Researcher: What surface does this minibinder cover? Its target is an HMA domain-containing protein from unclassified Elusimicrobiota.

Target: MRITLKIKGMRCLGCKAGVENAIKLLDGVVSAEADLGTAGLKTEFDERKTSVEKIKQAVAEAGFKVE

Starting binder: MSREEMEEIVMDVMEDALEEAETYAELGMLSQDYLEERMRKLGASKRERRDFYRIFKEFMNKTAAFVFEALKAGLAKKAKKELREILRR

Modelled complex:
């Protein structure tokens, strides 16, 4: 499954890497790419191993807000 | 300035930020703020500033998994203690 999430508070170079790595730690995440310009996070994941809700939780635990 | 000297400065600012950060997002923002202050005080050239940012990005990526889990568990003091070891691997 492929989705794009809108991330509030992602304004620095370390933040891009941080949000990408936070969700790559989840089992089942195939890819994650954050864009500072759009504040968007594109991710592809295996629906049998993880979910949109688990991805949103990992982003929140990293200190970013999902809109 | 040598790459090794720049790396030490980046490690220093990340350690200082980790003392105050409660989340990974805060660590990233504080570290960048502290790095920018250090670059200004050093009178860093345009090229040096680009090298500092590149090193900062590399170090944030290299430590991301460890720091994220440490902050999630409320173990920031342990993360600071281990940060340089991870970066020097």
């Amino acid at each position: 499954m492929r989705i794009t999430l809108k991330i509030k508070g992602m304004r620095c170079l370390g933040c891009k890497a941080g949000v990408e790595n936070a969700i790559k730690l989840l089992d089942g995440v195939v890819s994650a790419e954050a864009d500072l310009g759009t504040a968007g996070l594109k991710t592809e994941f295996d629906e049998r191993k993880t979910s949109v809700e688990k991805i949103k939780q990992a982003v929140a635990e990293a200190g970013f807000k999902v809109e | 300035m040598s790459r090794e000297e720049m790396e030490e400065i980046v490690m220093d600012v990340m350690e200082d930020a980790l003392e105050e950060a409660e989340t990974y997002a805060e660590l990233g923002m504080l570290s960048q703020d502290y790095l920018e202050e250090r670059m200004r005080k050093l009178g860093a050239s345009k090229r040096e500033r680009r090298d500092f940012y590149r090193i900062f990005k590399e170090f944030m990526n290299k430590t991301a998994a460890f720091v994220f889990e440490a902050l999630k568990a409320g173990l920031a003091k342990k993360a600071k203690k281990e940060l340089r070891e991870i970066l020097r691997r």

Modeller: It covers the target's loop residue Cys12, a helical face from Leu13 to Leu25, and the neighbouring stretch from Glu61 to Phe64. The binder meets these mainly with its second and third helices. All structures and binding outcomes here are computed, and none has been measured. Each mutant is made from the best design so far and compared with it.

Researcher: What does Met29→Phe do? The binder's methionine only grazes target Arg11 and Cys12.

Modeller: Predicted affinity is about the same, so the starting design stays. The ring rests against target Arg11, Cys12 and Cys15, but that extra contact brings no evident gain.

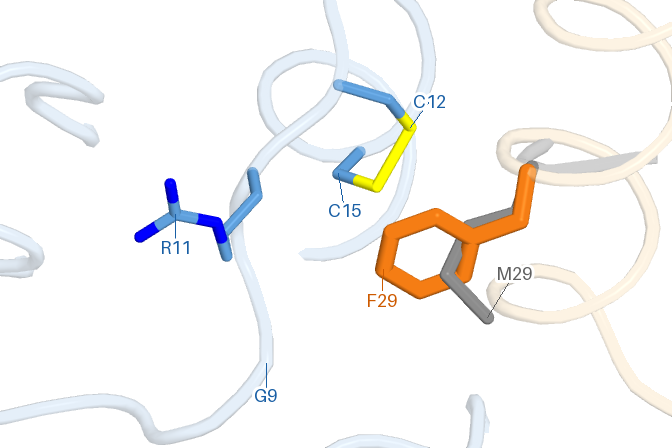
Met29→Phe near target Arg11, Cys12 and Cys15, with the old side chain gray, the new one orange and target residues blue. These views use one predicted model apiece and draw its polar contacts as dashes; a bond that most other predictions lack is treated as absent in the text.

Researcher: And Ala25→Glu/Ala65→Val? Ala25 makes a backbone hydrogen bond with target Ala62 and lies against Gly63 and Phe64, while Ala65 brushes target Leu25.

Modeller: Computed binding hardly changes, and neither mutation is kept. The mutant's pose is uncertain, so I can't say how either side chain fits.

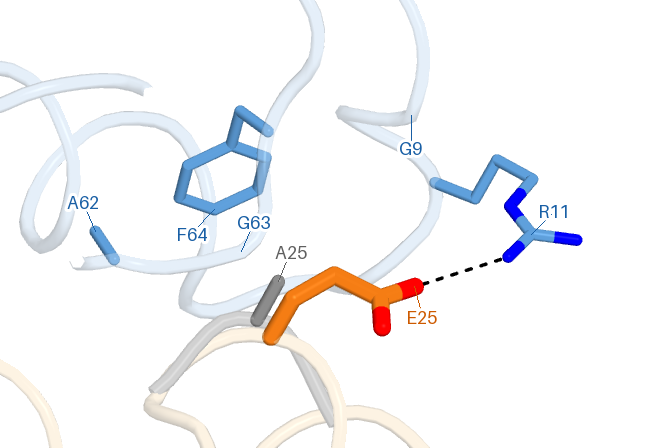
Ala25→Glu beside target Ala62, Gly63 and Phe64.

Researcher: What about Gln32→Leu/Ala64→Ser? Gln32 hydrogen-bonds to the backbone of target Leu13, and Ala64 touches target Asn21.

Modeller: The modelled interface deteriorates, and no reliable pose emerges. Leucine cannot make the glutamine's hydrogen bond, and serine adds polarity at a packing position, so either could be responsible.

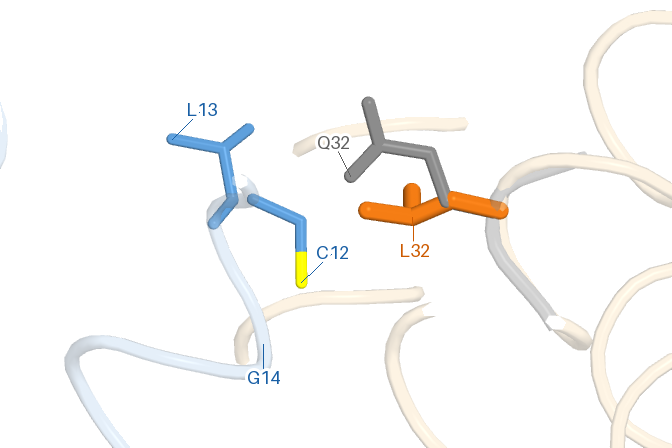
Gln32→Leu, laid onto the earlier design's pose, near target Cys12, Leu13 and Gly14.

Researcher: In Tyr24→Arg/Lys72→Tyr, the original tyrosine covers target Gly18 and shares a backbone hydrogen bond with Ala62. The lysine forms a salt bridge with target Glu61.

Modeller: Predicted affinity falls. The placement is unclear, but the pair removes both an aromatic contact and a favorable charge pairing, and either may matter.

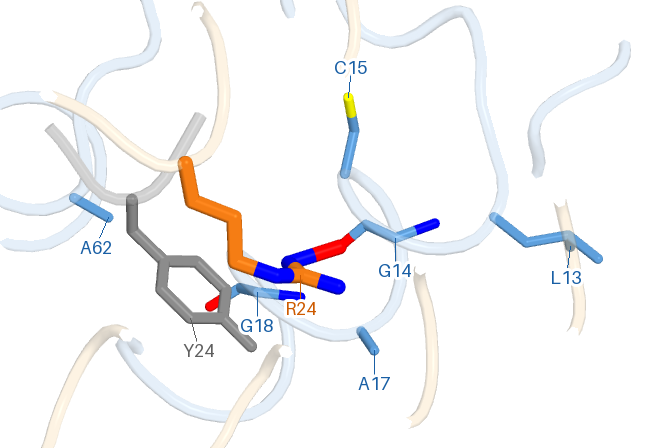
Tyr24→Arg near target Gly14, Gly18 and Ala62.

Researcher: How does Phe56→Tyr fare? The phenylalanine has no consistent contact with the target.

Modeller: Computed binding stays about level. The tyrosine reaches target Gly14, apparently to little benefit, and Phe56 remains.

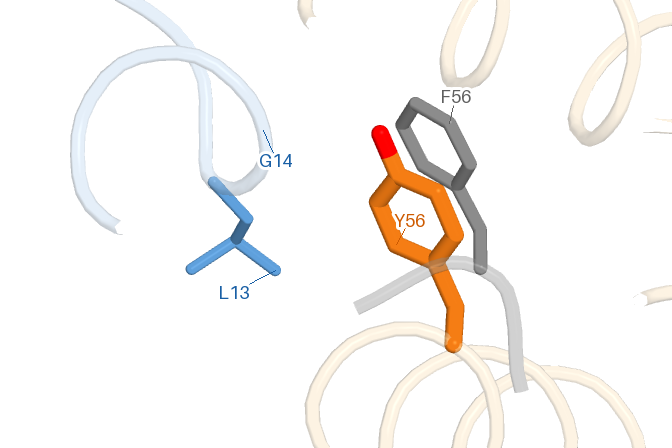
Phe56→Tyr beside target Leu13 and Gly14.

Researcher: And Gly28→Ser, where the glycine just skims target Cys12?

Modeller: The modelled interface is about as good as before, so this is not kept. Serine touches Cys12 and hydrogen-bonds to the backbone of target Gly14, while binder Gln32 settles against Leu13. The new bond may merely repay the cost of taking a hydroxyl out of water.

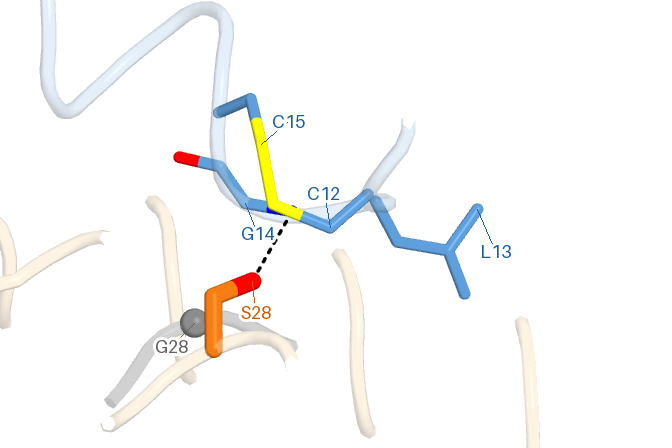
Gly28→Ser near target Cys12, Leu13, Gly14 and Cys15.

Researcher: What happens with Tyr24→His/Phe68→Arg? Tyr24 lies over target Gly18, and Phe68 contacts target Ala22, Leu25, Glu61 and Ala62.

Modeller: Computed binding goes down, with no dependable pose. A charged arginine probably suits that largely nonpolar patch poorly, though the smaller ring at position 24 could also contribute.

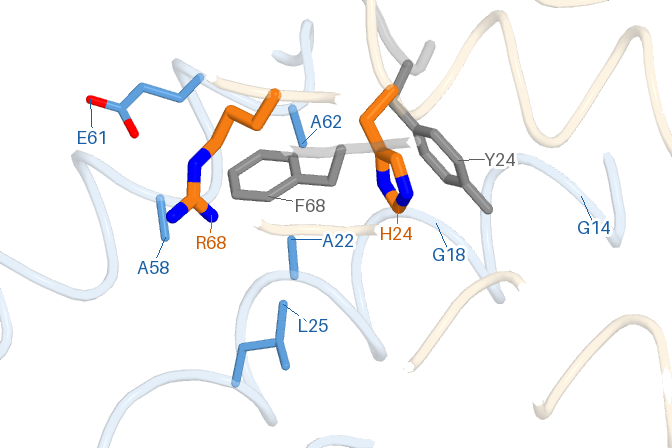
Tyr24→His/Phe68→Arg with target Gly18, Ala22, Leu25, Glu61 and Ala62.

Researcher: Take Met60→Arg/Ala64→Leu. The methionine rests on target Gly14 and the alanine on target Asn21.

Modeller: Predicted affinity falls here, and the arrangement is unresolved. Added charge or bulk could obstruct a close approach to the target helix, but their effects can't be separated.

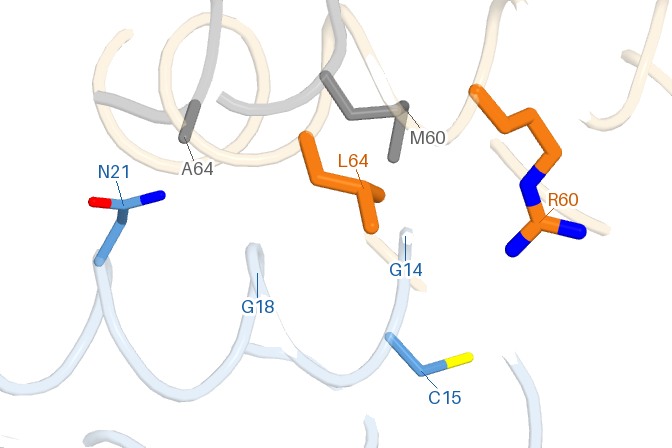
Met60→Arg/Ala64→Leu facing target Gly14, Cys15, Gly18 and Asn21.

Researcher: What of Ser31→Ala/Gln32→Trp? Ser31 makes no lasting target contact, and Gln32 has its hydrogen bond to the backbone of target Leu13.

Modeller: The modelled interface improves greatly, making this the best design so far. Trp32 spreads over target Cys12, Leu13 and Gly14, while Ala31 stays out of contact. Elsewhere, binder Tyr24 now touches and hydrogen-bonds to target Asn21, Met29 meets Cys12, and Met60 leaves Gly14. A broad ring plausibly suits the flat surface around a glycine, although alanine could help by stabilizing the binder's helix.

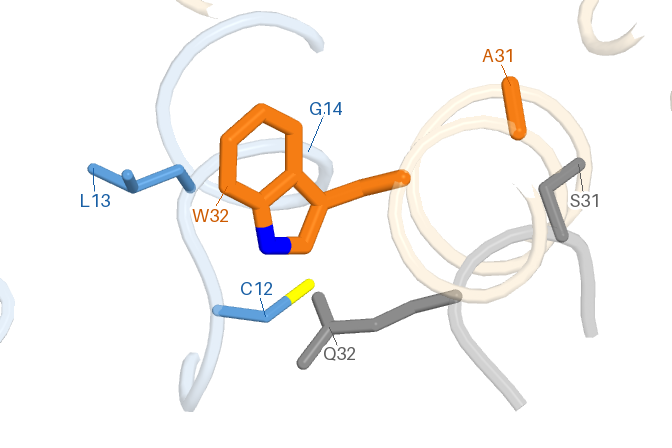
Ser31→Ala/Gln32→Trp beside target Cys12, Leu13 and Gly14.

Researcher: From that design, what does Met29→Leu/Met60→Phe do? Met29 now lies against target Cys12 and Cys15, and Met60 lightly touches target Gly18 and Asn21.

Modeller: Computed binding goes down sharply, and the pose becomes uncertain. Branched leucine and rigid phenylalanine may adapt less easily than methionine, but neither can be singled out.

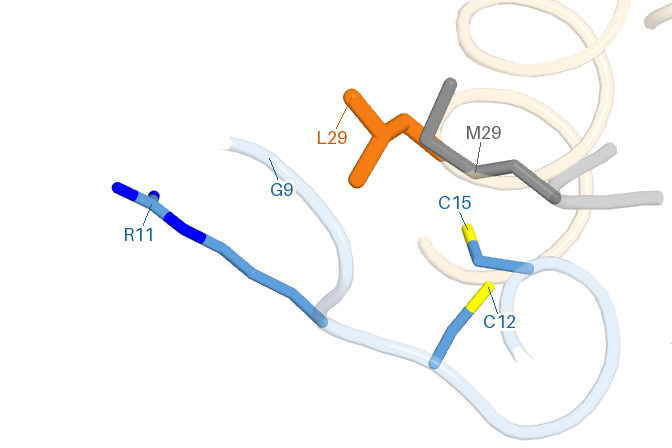
Met29→Leu near target Arg11, Cys12 and Cys15.

Researcher: And Asn61→Leu? In the best design so far, this asparagine hydrogen-bonds to target Asn21.

Modeller: The modelled interface deteriorates. Leucine still touches Asn21 but cannot hydrogen-bond through its side chain, which suggests that the target's amide needs a polar partner here.

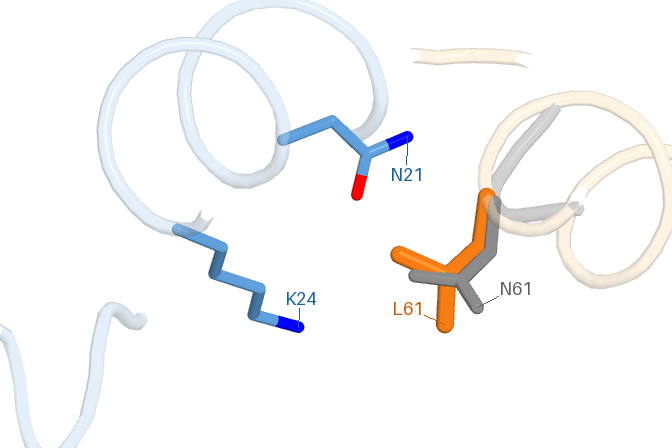
Asn61→Leu beside target Asn21 and Lys24.

Researcher: What about Lys72→Glu? By now the lysine is only in marginal contact with target Glu61.

Modeller: Predicted affinity falls. Glu72 finds no stable partner, although binder Met60 gains contact with target Ala17. Charges act without touching, so swapping attraction to Glu61 for repulsion is a plausible cause.

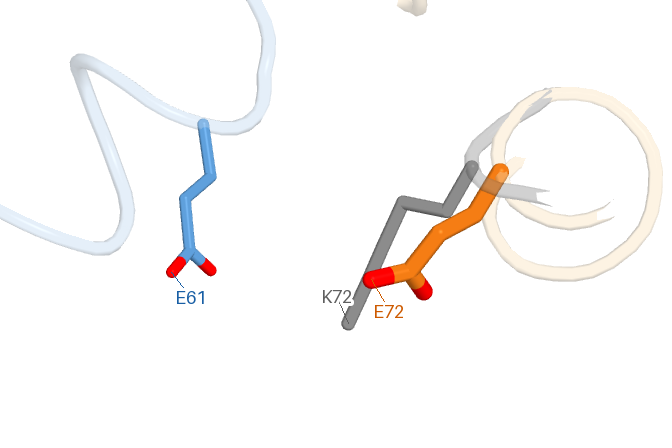
Lys72→Glu near target Glu61.

Researcher: Consider Ala25→Glu/Ala65→Glu. Ala25 still sits against target Gly63 and Phe64 with its backbone bond to Ala62, and Ala65 grazes target Leu25.

Modeller: Computed binding goes down steeply, without a trustworthy pose. Two new acids near nonpolar surface and target Glu61 could be costly. Glu25 also appeared in a mutant with little predicted change, on a different background, so it can't simply take the blame.

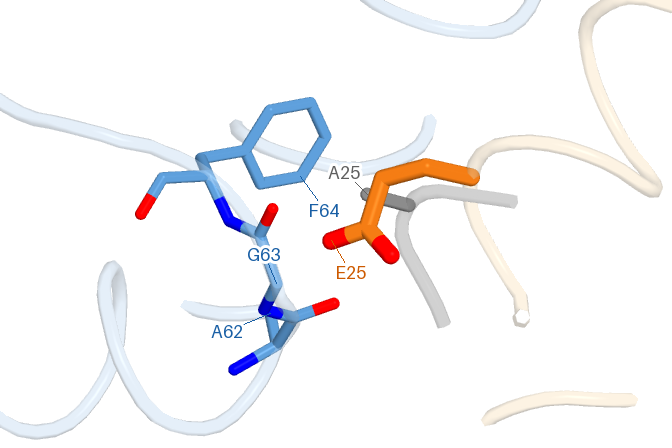
Ala25→Glu, laid onto the earlier design's pose, beside target Ala62, Gly63 and Phe64.

Researcher: How about Ala64→Leu/Ala65→Arg? These alanines touch target Asn21 and, faintly, Leu25, respectively.

Modeller: The modelled interface deteriorates badly. Leu64 contacts both target residues, Arg65 hardly reaches Leu25, and binder Lys57 gains a salt bridge with target Glu20. However, binder Asn61 trades its hydrogen bond to Asn21 for simple contact, and Met29 loses target Cys12. The larger side chains may shift the binder out of register.

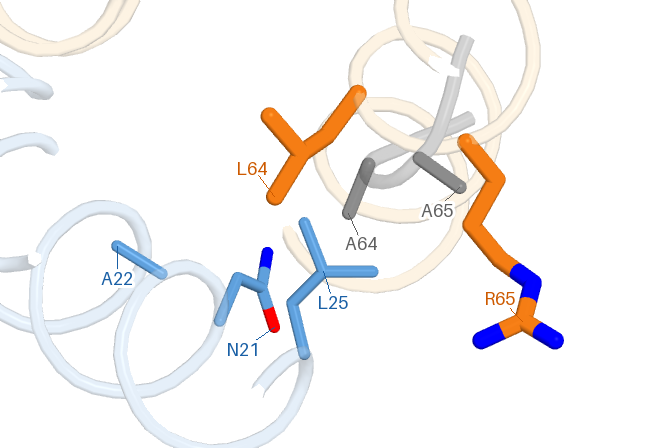
Ala64→Leu/Ala65→Arg facing target Asn21, Ala22 and Leu25.

Researcher: And Gly28→Ala/Tyr53→Glu? Gly28 now skims target Gly14 and Cys15, while Tyr53 leans on target Leu13.

Modeller: Predicted affinity rises, and both mutations join the best design so far. Ala28 sits on Gly14, and Glu53 keeps the Leu13 contact. Binder Met60 gains target Ala17, while Thr23 loses target Gly63 and Met29 loses Cys12. Alanine may fill a small gap and steady the helix without the polarity of serine, but the glutamate could share the credit.

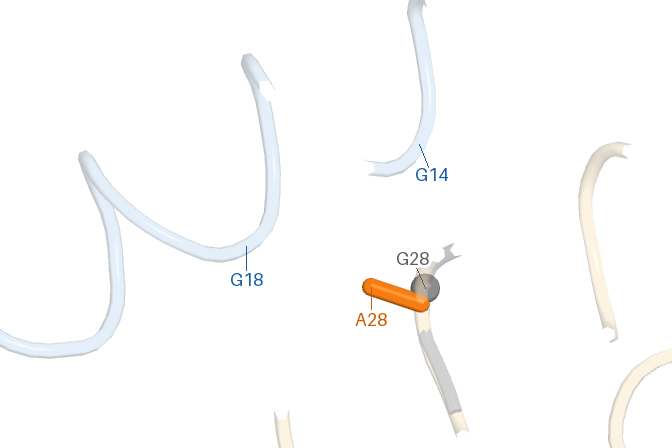
Gly28→Ala near target Gly14 and Gly18.

Researcher: What does Phe68→Met do? The ring currently contacts target Leu25, Glu61 and Ala62.

Modeller: Computed binding goes up, so Met68 is carried forward. It lies along target Asn21, Ala22 and Leu25 instead. Binder Thr23 regains target Gly63, and Ala65 closes onto Leu25. A flexible nonpolar chain probably follows this helical surface better than a rigid ring.

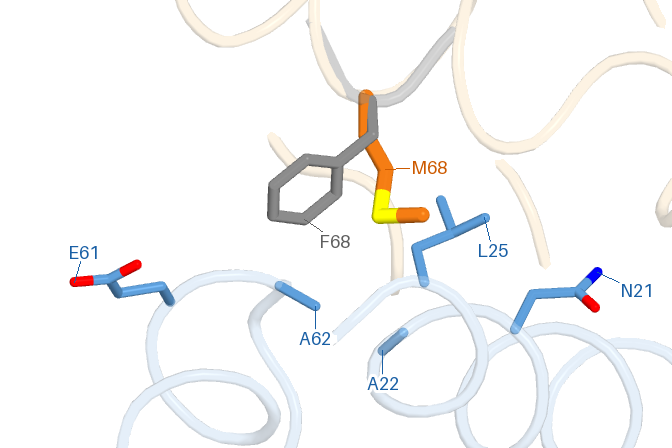
Phe68→Met among target Asn21, Ala22, Leu25, Glu61 and Ala62.

Researcher: What about Met29→Glu/Glu37→Arg? Met29 touches target Cys15, and Glu37 has no regular target partner.

Modeller: Predicted affinity holds roughly steady, and neither is adopted. Glu29 still touches Cys15, and Arg37 stays clear of the target. Together with the phenylalanine mutant, this suggests some latitude at position 29.

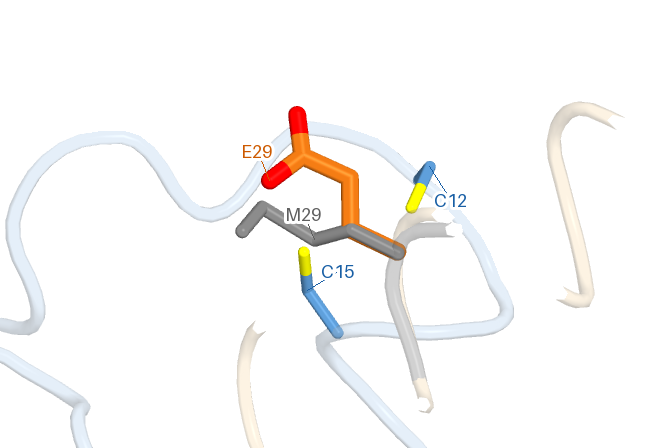
Met29→Glu beside target Cys12 and Cys15.

Researcher: And Glu53→Lys/Ala64→Arg? The glutamate rests on target Leu13 and the alanine on target Asn21.

Modeller: There is a large fall in predicted affinity. Lys53 retains Leu13, and Arg64 contacts target Asn21 and Leu25, but binder Asn61 loses its hydrogen bond to Asn21 and Met60 loses target Ala17. Crowding at position 64 would fit the earlier leucine mutants, though the charge reversal at 53 may also matter.

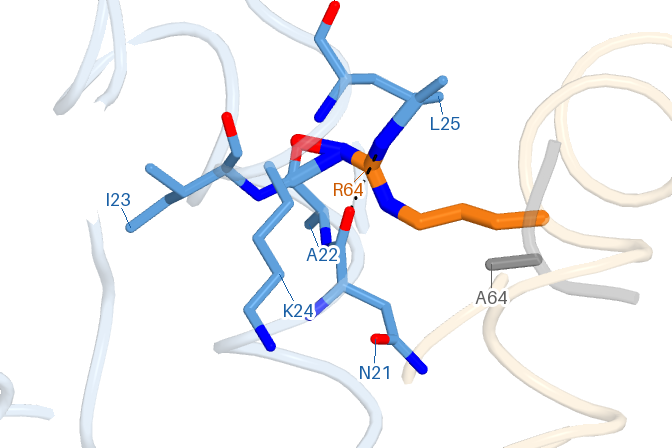
Ala64→Arg near target Asn21, Ala22, Lys24 and Leu25.

Researcher: How does Tyr24→Trp fare? The tyrosine contacts target Gly18, Asn21 and Ala62, hydrogen-bonds to Asn21, and keeps its backbone bond with Ala62.

Modeller: The modelled interface deteriorates. Tryptophan preserves the Gly18 and Ala62 interactions and adds a hydrogen bond to the Gly18 backbone, but gives up Asn21. Binder Met60 also loses target Ala17 and its own backbone hydrogen bond to Asn21. Tyrosine's shape and hydroxyl seem better matched to this site.

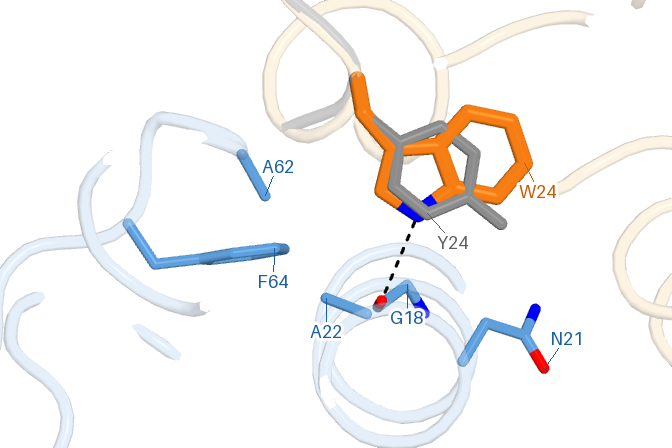
Tyr24→Trp among target Gly18, Asn21, Ala22, Ala62 and Phe64.

Researcher: Which design comes out best overall?

Modeller: The one carrying Gly28→Ala/Ser31→Ala/Gln32→Trp/Tyr53→Glu/Phe68→Met. Its predicted affinity is far above that of the starting design, and its interface is modelled with confidence.

Final binder: MSREEMEEIVMDVMEDALEEAETYAELAMLAWDYLEERMRKLGASKRERRDFERIFKEFMNKTAAFVMEALKAGLAKKAKKELREILRR

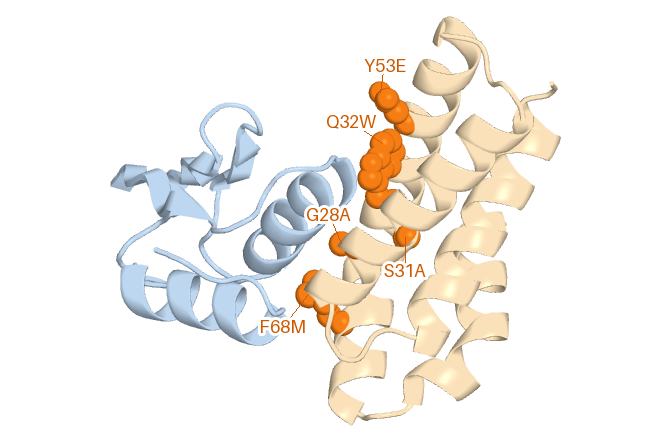
The whole final complex, with the target pale blue, the binder pale orange and side chains that differ from the start as orange spheres.

Researcher: So what does this target want from a binder?

Modeller: The predictions favor close nonpolar packing around a polar anchor, target Asn21. At one end, binder Trp32 lays a broad ring over target Cys12 to Gly14, with small Ala28 and Phe56 also on Gly14 and Glu53 against Leu13. Trp32, Ala28 and Glu53 all arrived in paired mutations, so their individual contributions are uncertain.

In the middle, Asn21 takes hydrogen bonds from binder Tyr24, Asn61 and the backbone of Met60, and single mutations support keeping tyrosine at 24 and a polar side chain at 61. Binder Tyr24 and Ala25 also make backbone bonds with target Ala62. Further along, the predictions favor flexible, nonpolar methionine at binder position 68 over target Ala22 and Leu25, alanines at 64 and 65, and lysine at 72 near target Glu61.

They argue against an acid at 72 and, from paired mutations only, against bulk at 64 or charge at 65 and 68. Above all, avoid adding contacts at the expense of the hydrogen bonds to target Asn21, since computed binding goes down in each mutant seen to lose one.